# Side-chain choices in a nanobody against a Zona occludens toxin domain

The target is a Zona occludens toxin N-terminal domain-containing protein from Bacillales.

Target sequence: MNVMAFTGFLGSGKTAGASVFAKAYQQRSGCTLYSNYGLQGAKMFSKLDDFKDIARQPSSILVLDEAHMDFDARSFSSNHVKFFTQVSYYLRKMRCTLILTTPNFGDIDSRIRGITNILVQVTKRNGYFYYDMFDLQSDRFLKTMRFRVENLEYYGEQIFDTTKMVTPIEIPDKKGDFKDFLDELKLISENYSVSAARQSPLAVGV

Starting nanobody, the first template (both chains are numbered sequentially): DVQLQESGGGLVQAGGSLRLSCAASGSITDMNRVGWWRQAPGKEREFVARIDEDGNKRLADSVKGRFTISIDSAENTLALQMNRLKPEDTAVYYCFALHDIYYWGQGTQVTVSS

The predicted pose of the binder on its target:
């Protein structure tokens, strides 16, 4: 699994839920955590070049809040298209799980929608946040998780600033700069796989 | 906001056929996917069939060869043709659409008697 999306209206608990999921997954796996919104315990992710740091980690989780600002279906940069046409490949090569939040899953570029493994529909009712999880690749309902609103909001205030505005990821405009980024990213990922194989015959490619 | 209304459910003998219909308030052809789930008493909700935004169809293995899913773009309706029905097909059938979130109809009862 490489891509998980939290969808729901503003104030529905999608960012808090994504944050809880990411931190719980980090604790179980030991992944390095990255975010674009100042999640506690995460390294800041603000530009495409930051994927080089991700590629050097054994495994990583990247949480992108308000991902529709970066993946808007109506915004077509040549470099956006090139990267996101093969985003599943790149995430796998970097051993990176992407978690994103959006108010409207339909506003996300169709290429990102097409590789989304898990969709989490977030609603708020009867004093609870509900997280209905769907496997989009197999068309299966997985489960519903719920948290009391006051508990999750209190926890969220401890781990990120709910008032902070998220800005779009900086992506190189020039084709040569973007190609150089992709070439370097591939090299870093290839060198990691060789190094991991030499350190442990049983730890190749996981 | 998408509103979905199912119709066509009922009681049928094993081996019989039913056609379910789902009317939608929003354009069905603009959805990420549209389809049918069902829920039998005491069981989890189960995927039946869907059409994605590219027009690709997927059906559950339990209904392949017996059920057909289609869209009538002019009527803005989704249909499920159910042939060679079995008692195991007895369930409440829900129309769904994925746009910004999942939307569900109220469901229509299908009962297959032996």
């Amino acid at each position: 699994m490489n891509v998980m999306a939290f969808t729901g209206f503003l104030g529905s608990g999608k960012t808090a839920g994504a944050s809880v999921f990411a931190k719980a997954y980090q604790q179980r796996s030991g992944c390095t955590l990255y975010s674009n919104y100042g999640l506690q315990g995460a390294k800041m992710f603000s530009k495409l070049d930051d994927f080089k740091d991700i590629a050097r980690q054994p495994s990583s989780i990247l949480v992108l809040d308000e991902a529709h600002m970066d993946f808007d279906a109506r915004s077509f940069s040549s470099n956006h298209v090139k990267f996101f046409t093969q985003v599943s490949y790149y995430l796998r090569k970097m051993r990176c799980t992407l978690i994103l939040t959006t108010p409207n899953f339909g506003d996300i570029d169709s290429r990102i929608r097409g590789i989304t493994n898990i969709l989490v529909q977030v609603t708020k009712r009867n004093g609870y946040f509900y997280y209905d999880m769907f496997d989009l690749q197999s068309d299966r309902f997985l489960k519903t998780m719920r948290f009391r609103v006051e508990n999750l909001e209190y926890y969220g205030e401890q781990i990120f600033d709910t008032t902070k505005m998220v800005t779009p990821i900086e992506i190189p405009d020039k084709k040569g700069d973007f190609k150089d980024f992709l070439d370097e990213l591939k090299l870093i990922s290839e060198n990691y796989s060789v190094s991991a194989a030499r350190q442990s015959p049983l730890a190749v490619g996981v | 906001d998408v509103q979905l209304q199912e119709s066509g459910g009922g009681l049928v003998q094993a081996g019989g056929s039913l056609r379910l219909s789902c009317a939608a308030s929003g354009s069905i052809t603009d959805m990420n996917r549209v389809g049918w789930w069902r829920q039998a008493p005491g069981k989890e909700r189960e995927f039946v069939a869907r059409i994605d935004e590219d027009g690709n169809k997927r059906l559950a293995d339990s209904v392949k060869g017996r059920f057909t899913i289609s869209i009538d773009s002019a009527e803005n309706t989704l249909a499920l043709q159910m042939n060679r029905l079995k008692p195991e097909d007895t369930a409440v059938y829900y129309c769904f659409a994925l746009h910004d979130i999942y939307y569900w109809g109220q469901g229509t009862q299908v009962t297959v008697s032996s």

All structures and binding outcomes here are computational predictions, and none has been measured.

## The binder's three CDR loops

Round 1. Problem: Is H99W, in CDR3, predicted to let the binder engage the target more strongly?

Solution: No, about as strongly, so the template stays. Binder H99 forms a backbone-to-backbone hydrogen bond with target G106, which does not require a particular side chain. W99 keeps it and also lies against G106, with no evident benefit.

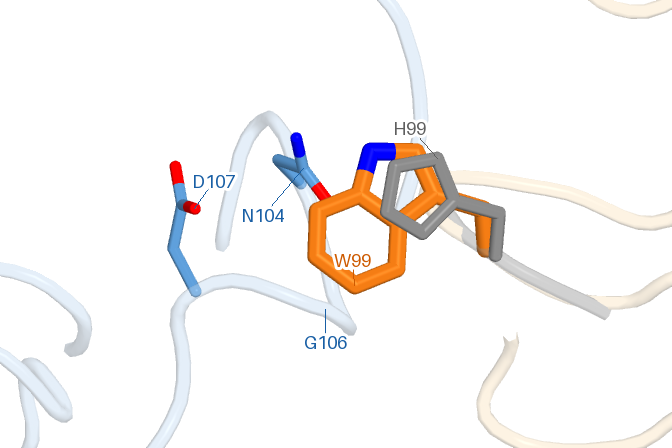
H99W near target N104, G106 and D107, with the old side chain gray, the new one orange and target residues blue. Each close-up shows one of several predicted models, with close polar atoms joined by dashes; the text follows the consensus of the predictions, so the two can differ.

Round 2. Problem: Hypothetically, would R58H, in CDR2, make predicted binding worse or better?

Solution: Neither, and the template stays. Binder R58 forms a salt bridge with target D139, whereas H58 finds no steady partner. Binder W37 gains contact with D139. The bridge may be dispensable because binder R33 and R50 pair with the same aspartate.

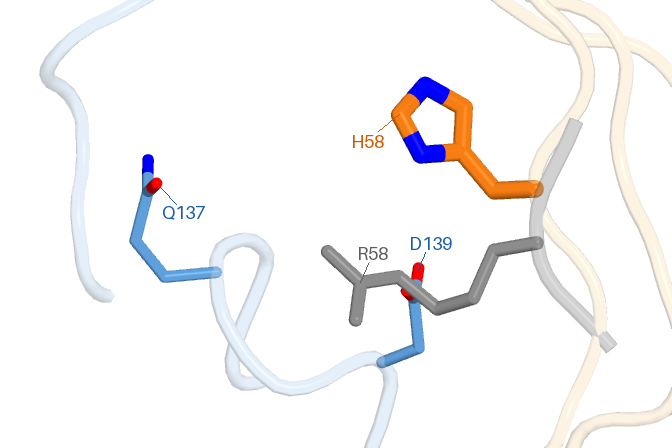
R58H near target Q137 and D139.

Round 3. Problem: What's the verdict on R33F, in CDR1?

Solution: Unfavorable, with weaker predicted binding, so it is dropped. Binder R33 rests against target L136, hydrogen-bonds to its backbone and forms a salt bridge with target D139. Phenylalanine can supply neither polar interaction, a plausible cause, though the variant cannot be placed reliably on the target.

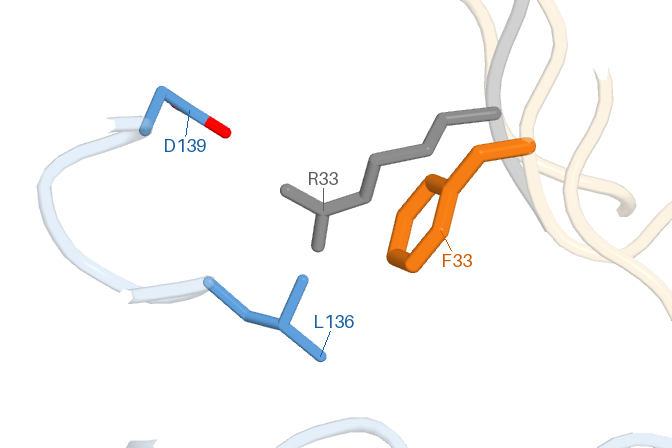
R33F near target L136 and D139.

Round 4. Problem: Would R33K/D100N, in CDR1 and CDR3, be expected to bind better or worse than the template?

Solution: Worse, and neither substitution is kept. In the template, binder D100 touches target N104 and hydrogen-bonds through its backbone to target T7. The variant's binding geometry is uncertain. Lysine retains the charge of binder R33 but lacks its branched set of hydrogen-bond donors, which may matter, although the pair cannot be separated here.

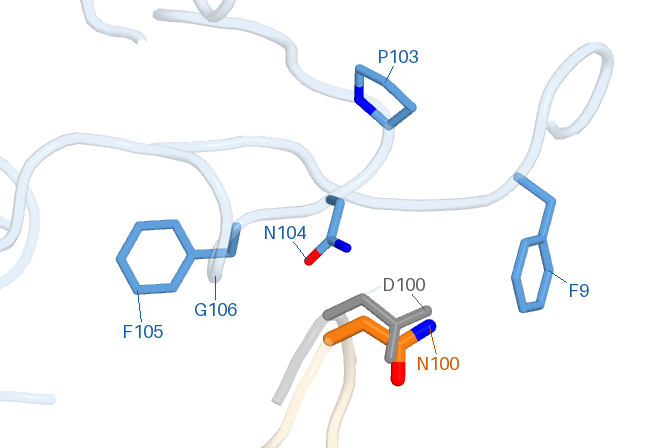
D100N near target F9, P103, N104, F105 and G106.

## CDR1 and the middle of CDR3

Round 5. Problem: Is N32I, in CDR1, predicted to let the binder engage the target more strongly?

Solution: Yes, more strongly, and it enters the template. Binder N32 only grazes target F105 and R113, both in helices, while I32 packs against them. A branched hydrocarbon probably suits the aromatic ring and the arginine's nonpolar stem better than an amide does. The gain comes despite binder L98 losing contact with F105.

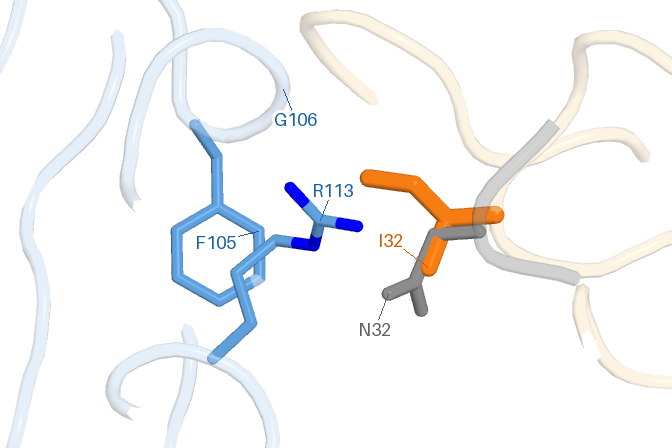
N32I near target F105, G106 and R113.

Round 6. Problem: Hypothetically, would I101L, in CDR3, make predicted binding worse or better?

Solution: Neither, so I101 remains. Both isomers lean on target Q121, suggesting that the position of the branch matters little. Binder W37 loses contact with target R140 at no apparent cost.

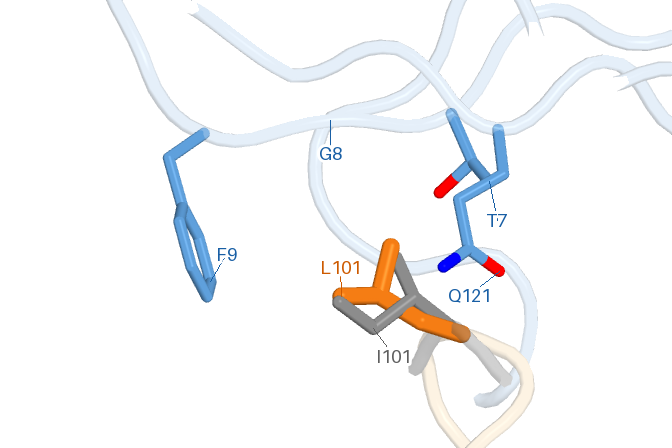
I101L near target T7, G8, F9 and Q121.

Round 7. Problem: What's the verdict on H99R/D100N, both in CDR3?

Solution: Favorable: predicted binding improves, and both join the template. Binder H99 by now only brushes target N104 and G106, and R99 is similarly glancing, also skimming target F105. Binder N100 preserves the backbone bond to target T7 and the packing on N104.

These contacts hardly explain the gain. The pair makes the loop more positive, which may help, but neither substitution can take the credit alone. The presence of D100N here does cast suspicion on R33K in round 4.

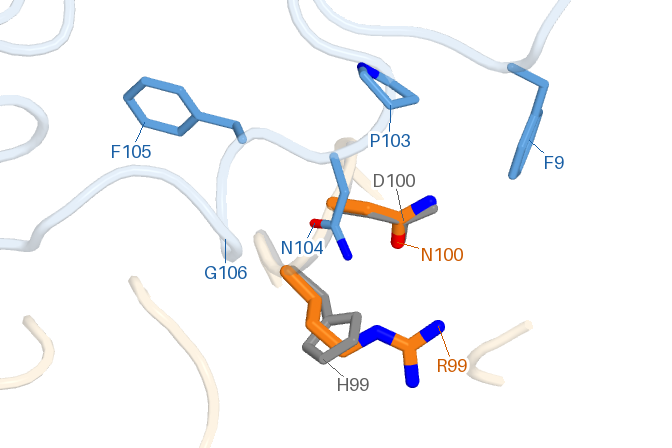
H99R/D100N near target F9, P103, N104, F105 and G106.

## The D139 loop and neighboring surfaces

Round 8. Problem: Would R50G, in CDR2, be expected to bind better or worse than the template?

Solution: Worse, so R50 stays. Glycine removes its salt bridge to target D139 and makes no lasting contact. Binder W37, F96 and Y102 form new interactions with D139, but binder R33 stops packing on target L136, and W37 loses target R140 and F141. R50 thus seems both to supply charge and to keep its neighbors in position.

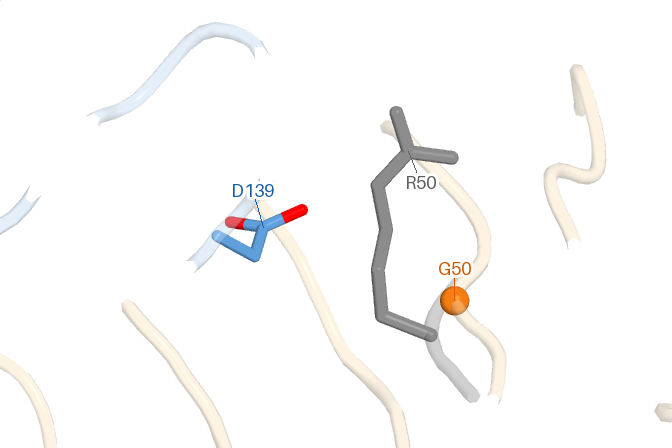
R50G near target D139.

Round 9. Problem: Is R50Q/R99L, in CDR2 and CDR3, predicted to let the binder engage the target more strongly?

Solution: No, far less strongly, and the pair is discarded. No dependable model of the complex emerges. Neutral glutamine cannot reproduce binder R50's salt bridge with target D139, a likely cost given round 8. Binder R99 touches the target only lightly, but its replacement may also contribute.

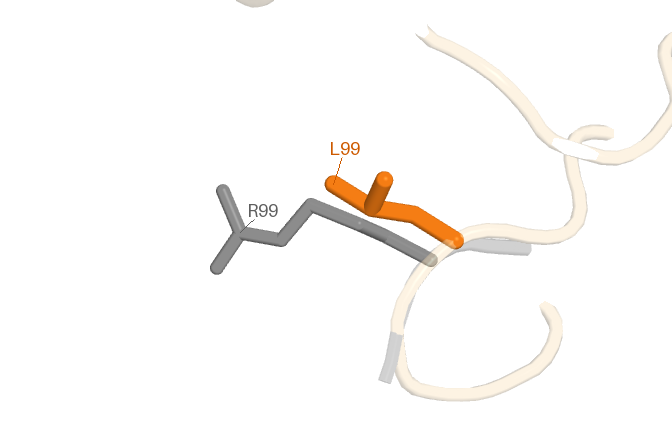
R99L, with no target residue close enough to be drawn.

Round 10. Problem: Hypothetically, would R99D/Y102W, both in CDR3, make predicted binding worse or better?

Solution: Much worse, so the template stands. Binder Y102 packs on target strand residues L119 and F134 and hydrogen-bonds through its backbone to target Q121. W102 keeps all this and reaches target L136, while binder D99 merely skims target F105 and G106. Binder L98 regains F105, and W37 loses target R140. The contacts do not account for so large a drop, which could reflect the charge reversal, the larger ring or both.

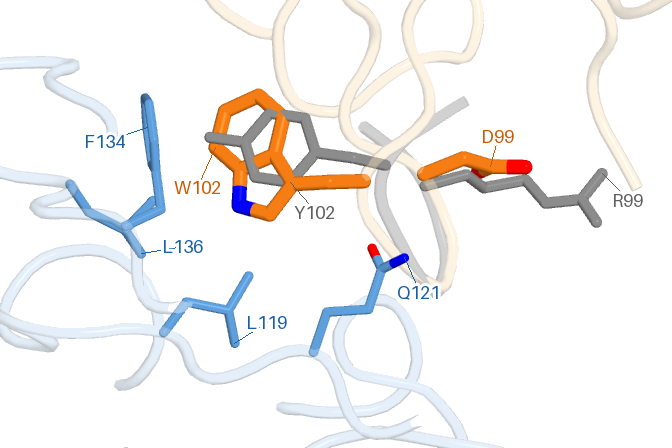
R99D/Y102W near target L119, Q121, F134 and L136.

Round 11. Problem: What's the verdict on Y102F, in CDR3?

Solution: Neutral. Predicted binding is essentially unchanged, and the substitution is not adopted. Binder F102 reproduces the packing on target L119 and F134 and the backbone bond to target Q121. The tyrosine hydroxyl apparently adds little on this largely hydrophobic patch.

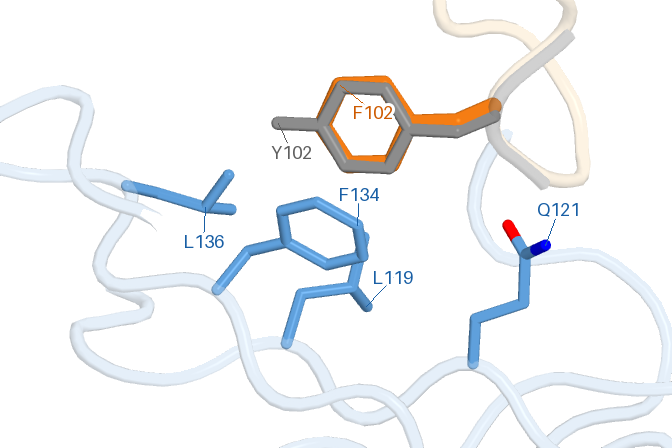
Y102F near target L119, Q121, F134 and L136.

Round 12. Problem: Would I32Q/R33T, both in CDR1, be expected to bind better or worse than the template?

Solution: Far worse, and neither is retained. The variant has no trustworthy placement, so any explanation rests on the template. Glutamine returns an amide to where binder I32 meets target F105 and R113. Threonine is uncharged and probably too short to replace binder R33 at target L136 and D139. Either could hurt.

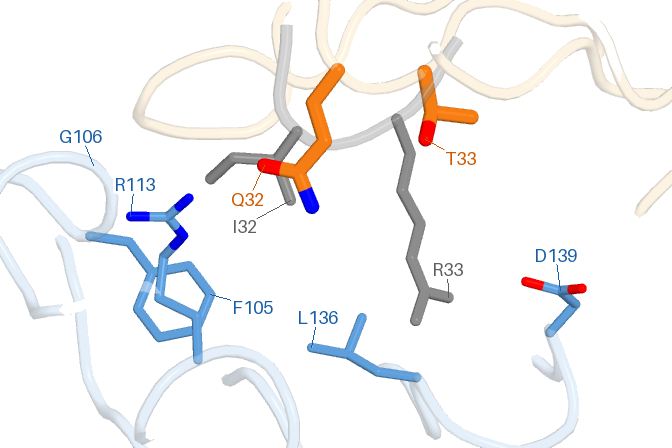
I32Q/R33T near target F105, G106, R113, L136 and D139.

## The target's strands and flanking loops

Round 13. Problem: Is Y102I, in CDR3, predicted to let the binder engage the target more strongly?

Solution: Yes, more strongly, and this variant becomes the template. Binder I102 keeps tyrosine's contacts with target L119 and F134 and its backbone bond to target Q121, and now packs on Q121 too. Elsewhere, binder W37 meets target D139, binder L98 meets target F105, and binder R99 forms a backbone bond with target G106. Since phenylalanine changes little, the benefit probably comes from a compact, branched shape that lets CDR3 settle against the target.

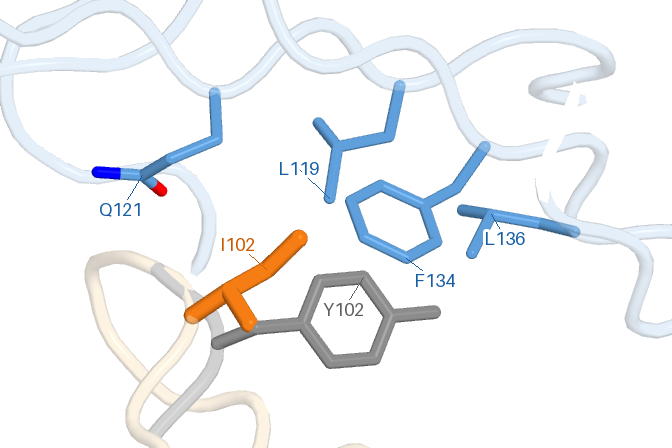
Y102I near target L119, Q121, F134 and L136.

Round 14. Problem: Hypothetically, would R50L/I102R, in CDR2 and CDR3, make predicted binding worse or better?

Solution: Much worse, so both are dropped. Binder L50 touches target D139 but cannot form a salt bridge. Binder R102 keeps the backbone bond to target Q121 and contact with target F134, yet no longer packs on target L119 or Q121. Binder R45 gains contact with target F141. Both substitutions look mismatched, putting hydrocarbon beside a charge and a charge beside hydrocarbon, but their separate costs are unknown.

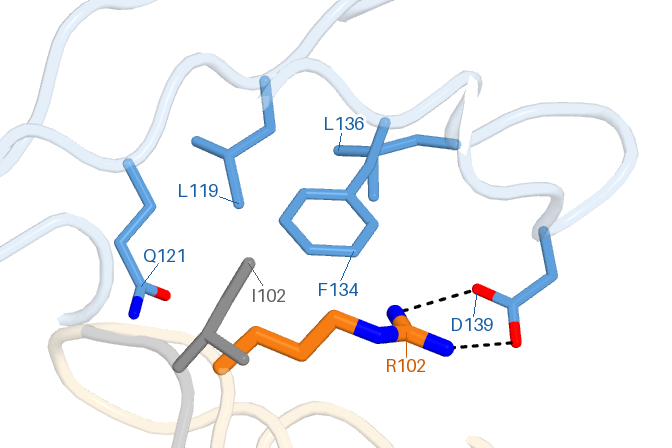
I102R near target L119, Q121, F134, L136 and D139.

Round 15. Problem: What's the verdict on N100I, in CDR3?

Solution: Unfavorable, with far weaker predicted binding, so N100 stays. In this template, binder N100 packs on target N104 and makes backbone bonds to target T7 and F105. I100 keeps these and adds target F9, while binder I102 loses its packing on target Q121. That small difference does not explain the large drop. A branched, nonpolar side chain may strain the loop or suit its polar surroundings poorly.

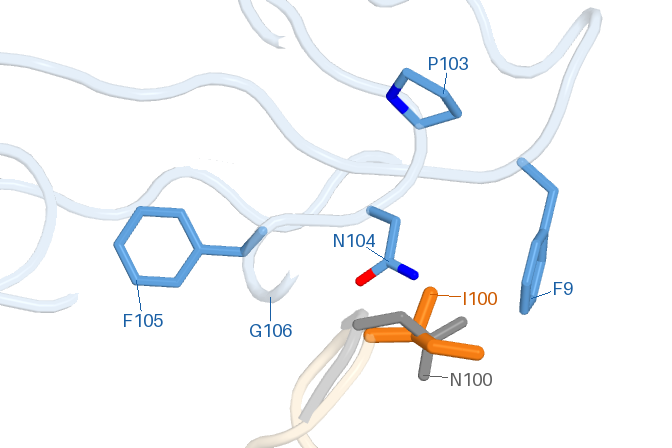
N100I near target F9, P103, N104, F105 and G106.

Round 16. Problem: Would R58E, in CDR2, be expected to bind better or worse than the template?

Solution: Worse, and it is not kept. Here binder R58 packs and forms a salt bridge with target D139, and hydrogen-bonds to the backbone of target Q137. E58 scarcely reaches D139. Binder R50 gains packing on D139, but binder W37 loses target F134 and binder I102 stops packing on target Q121. Because histidine is tolerated in the starting design, repulsion between acids may matter more than the lost bridge.

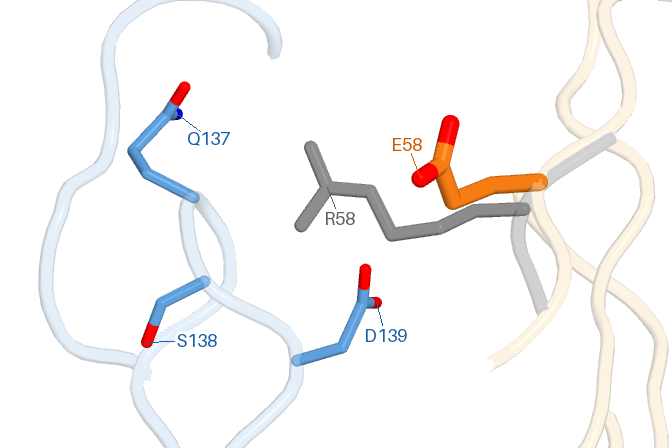
R58E near target Q137, S138 and D139.

Round 17. Problem: Is I32Y/R33M, both in CDR1, predicted to let the binder engage the target more strongly?

Solution: No, far less strongly, leaving the template unchanged. Binder Y32 keeps target R113 but trades target F105 for G106. Binder M33 makes no stable contact, forfeiting arginine's interactions with target L136 and D139, while binder R50 gains packing on D139. Losing R33 is a likely contributor, given round 3, though the bulky tyrosine may share the blame.

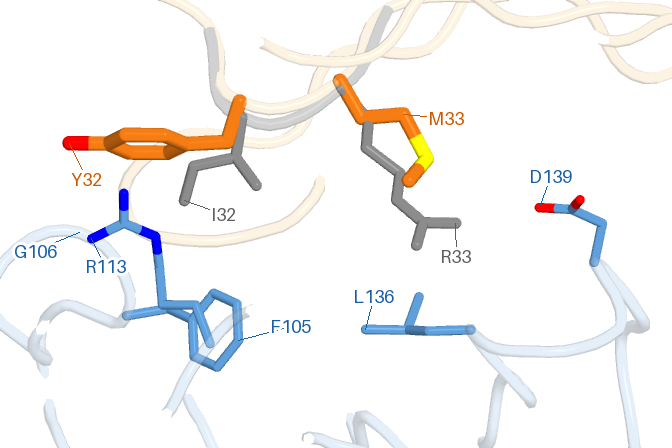
I32Y/R33M near target F105, G106, R113, L136 and D139.

## The assembled interface

The best design overall, from round 13, carries N32I/H99R/D100N/Y102I. It is predicted to bind far better than the starting nanobody, with a confidently modelled interface.

Final sequence: DVQLQESGGGLVQAGGSLRLSCAASGSITDMIRVGWWRQAPGKEREFVARIDEDGNKRLADSVKGRFTISIDSAENTLALQMNRLKPEDTAVYYCFALRNIIYWGQGTQVTVSS

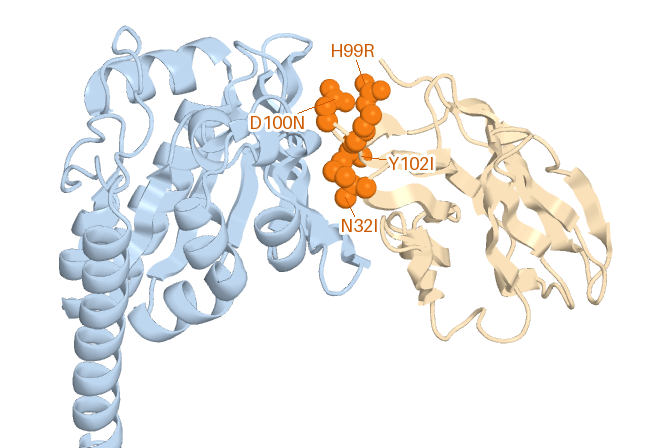
The final complex, with the target pale blue, the binder pale orange and side chains that differ from the start as orange spheres.

The predictions favor positive charge around target D139, particularly arginine at binder positions 33 and 50. Every variant replacing either fares worse, although only R33F and R50G test this alone. Binder position 58 appears more forgiving, tolerating histidine but not glutamate.

They also favor compact hydrophobic side chains: isoleucine at binder position 32 against target F105 and R113, and at 102 against target L119, Q121 and F134. Within CDR3, which hydrogen-bonds to the target through its backbone, R99 and N100 are favored as a pair, and 101 accepts isoleucine or leucine. Binder W37, F47, L98 and W104 add packing, and binder E53 pairs with target R113, but these positions are untested.

The predictions argue against stripping charge from binder positions 33 and 50, placing an acid at 58, or putting isoleucine at 100, even though it touches more of the target.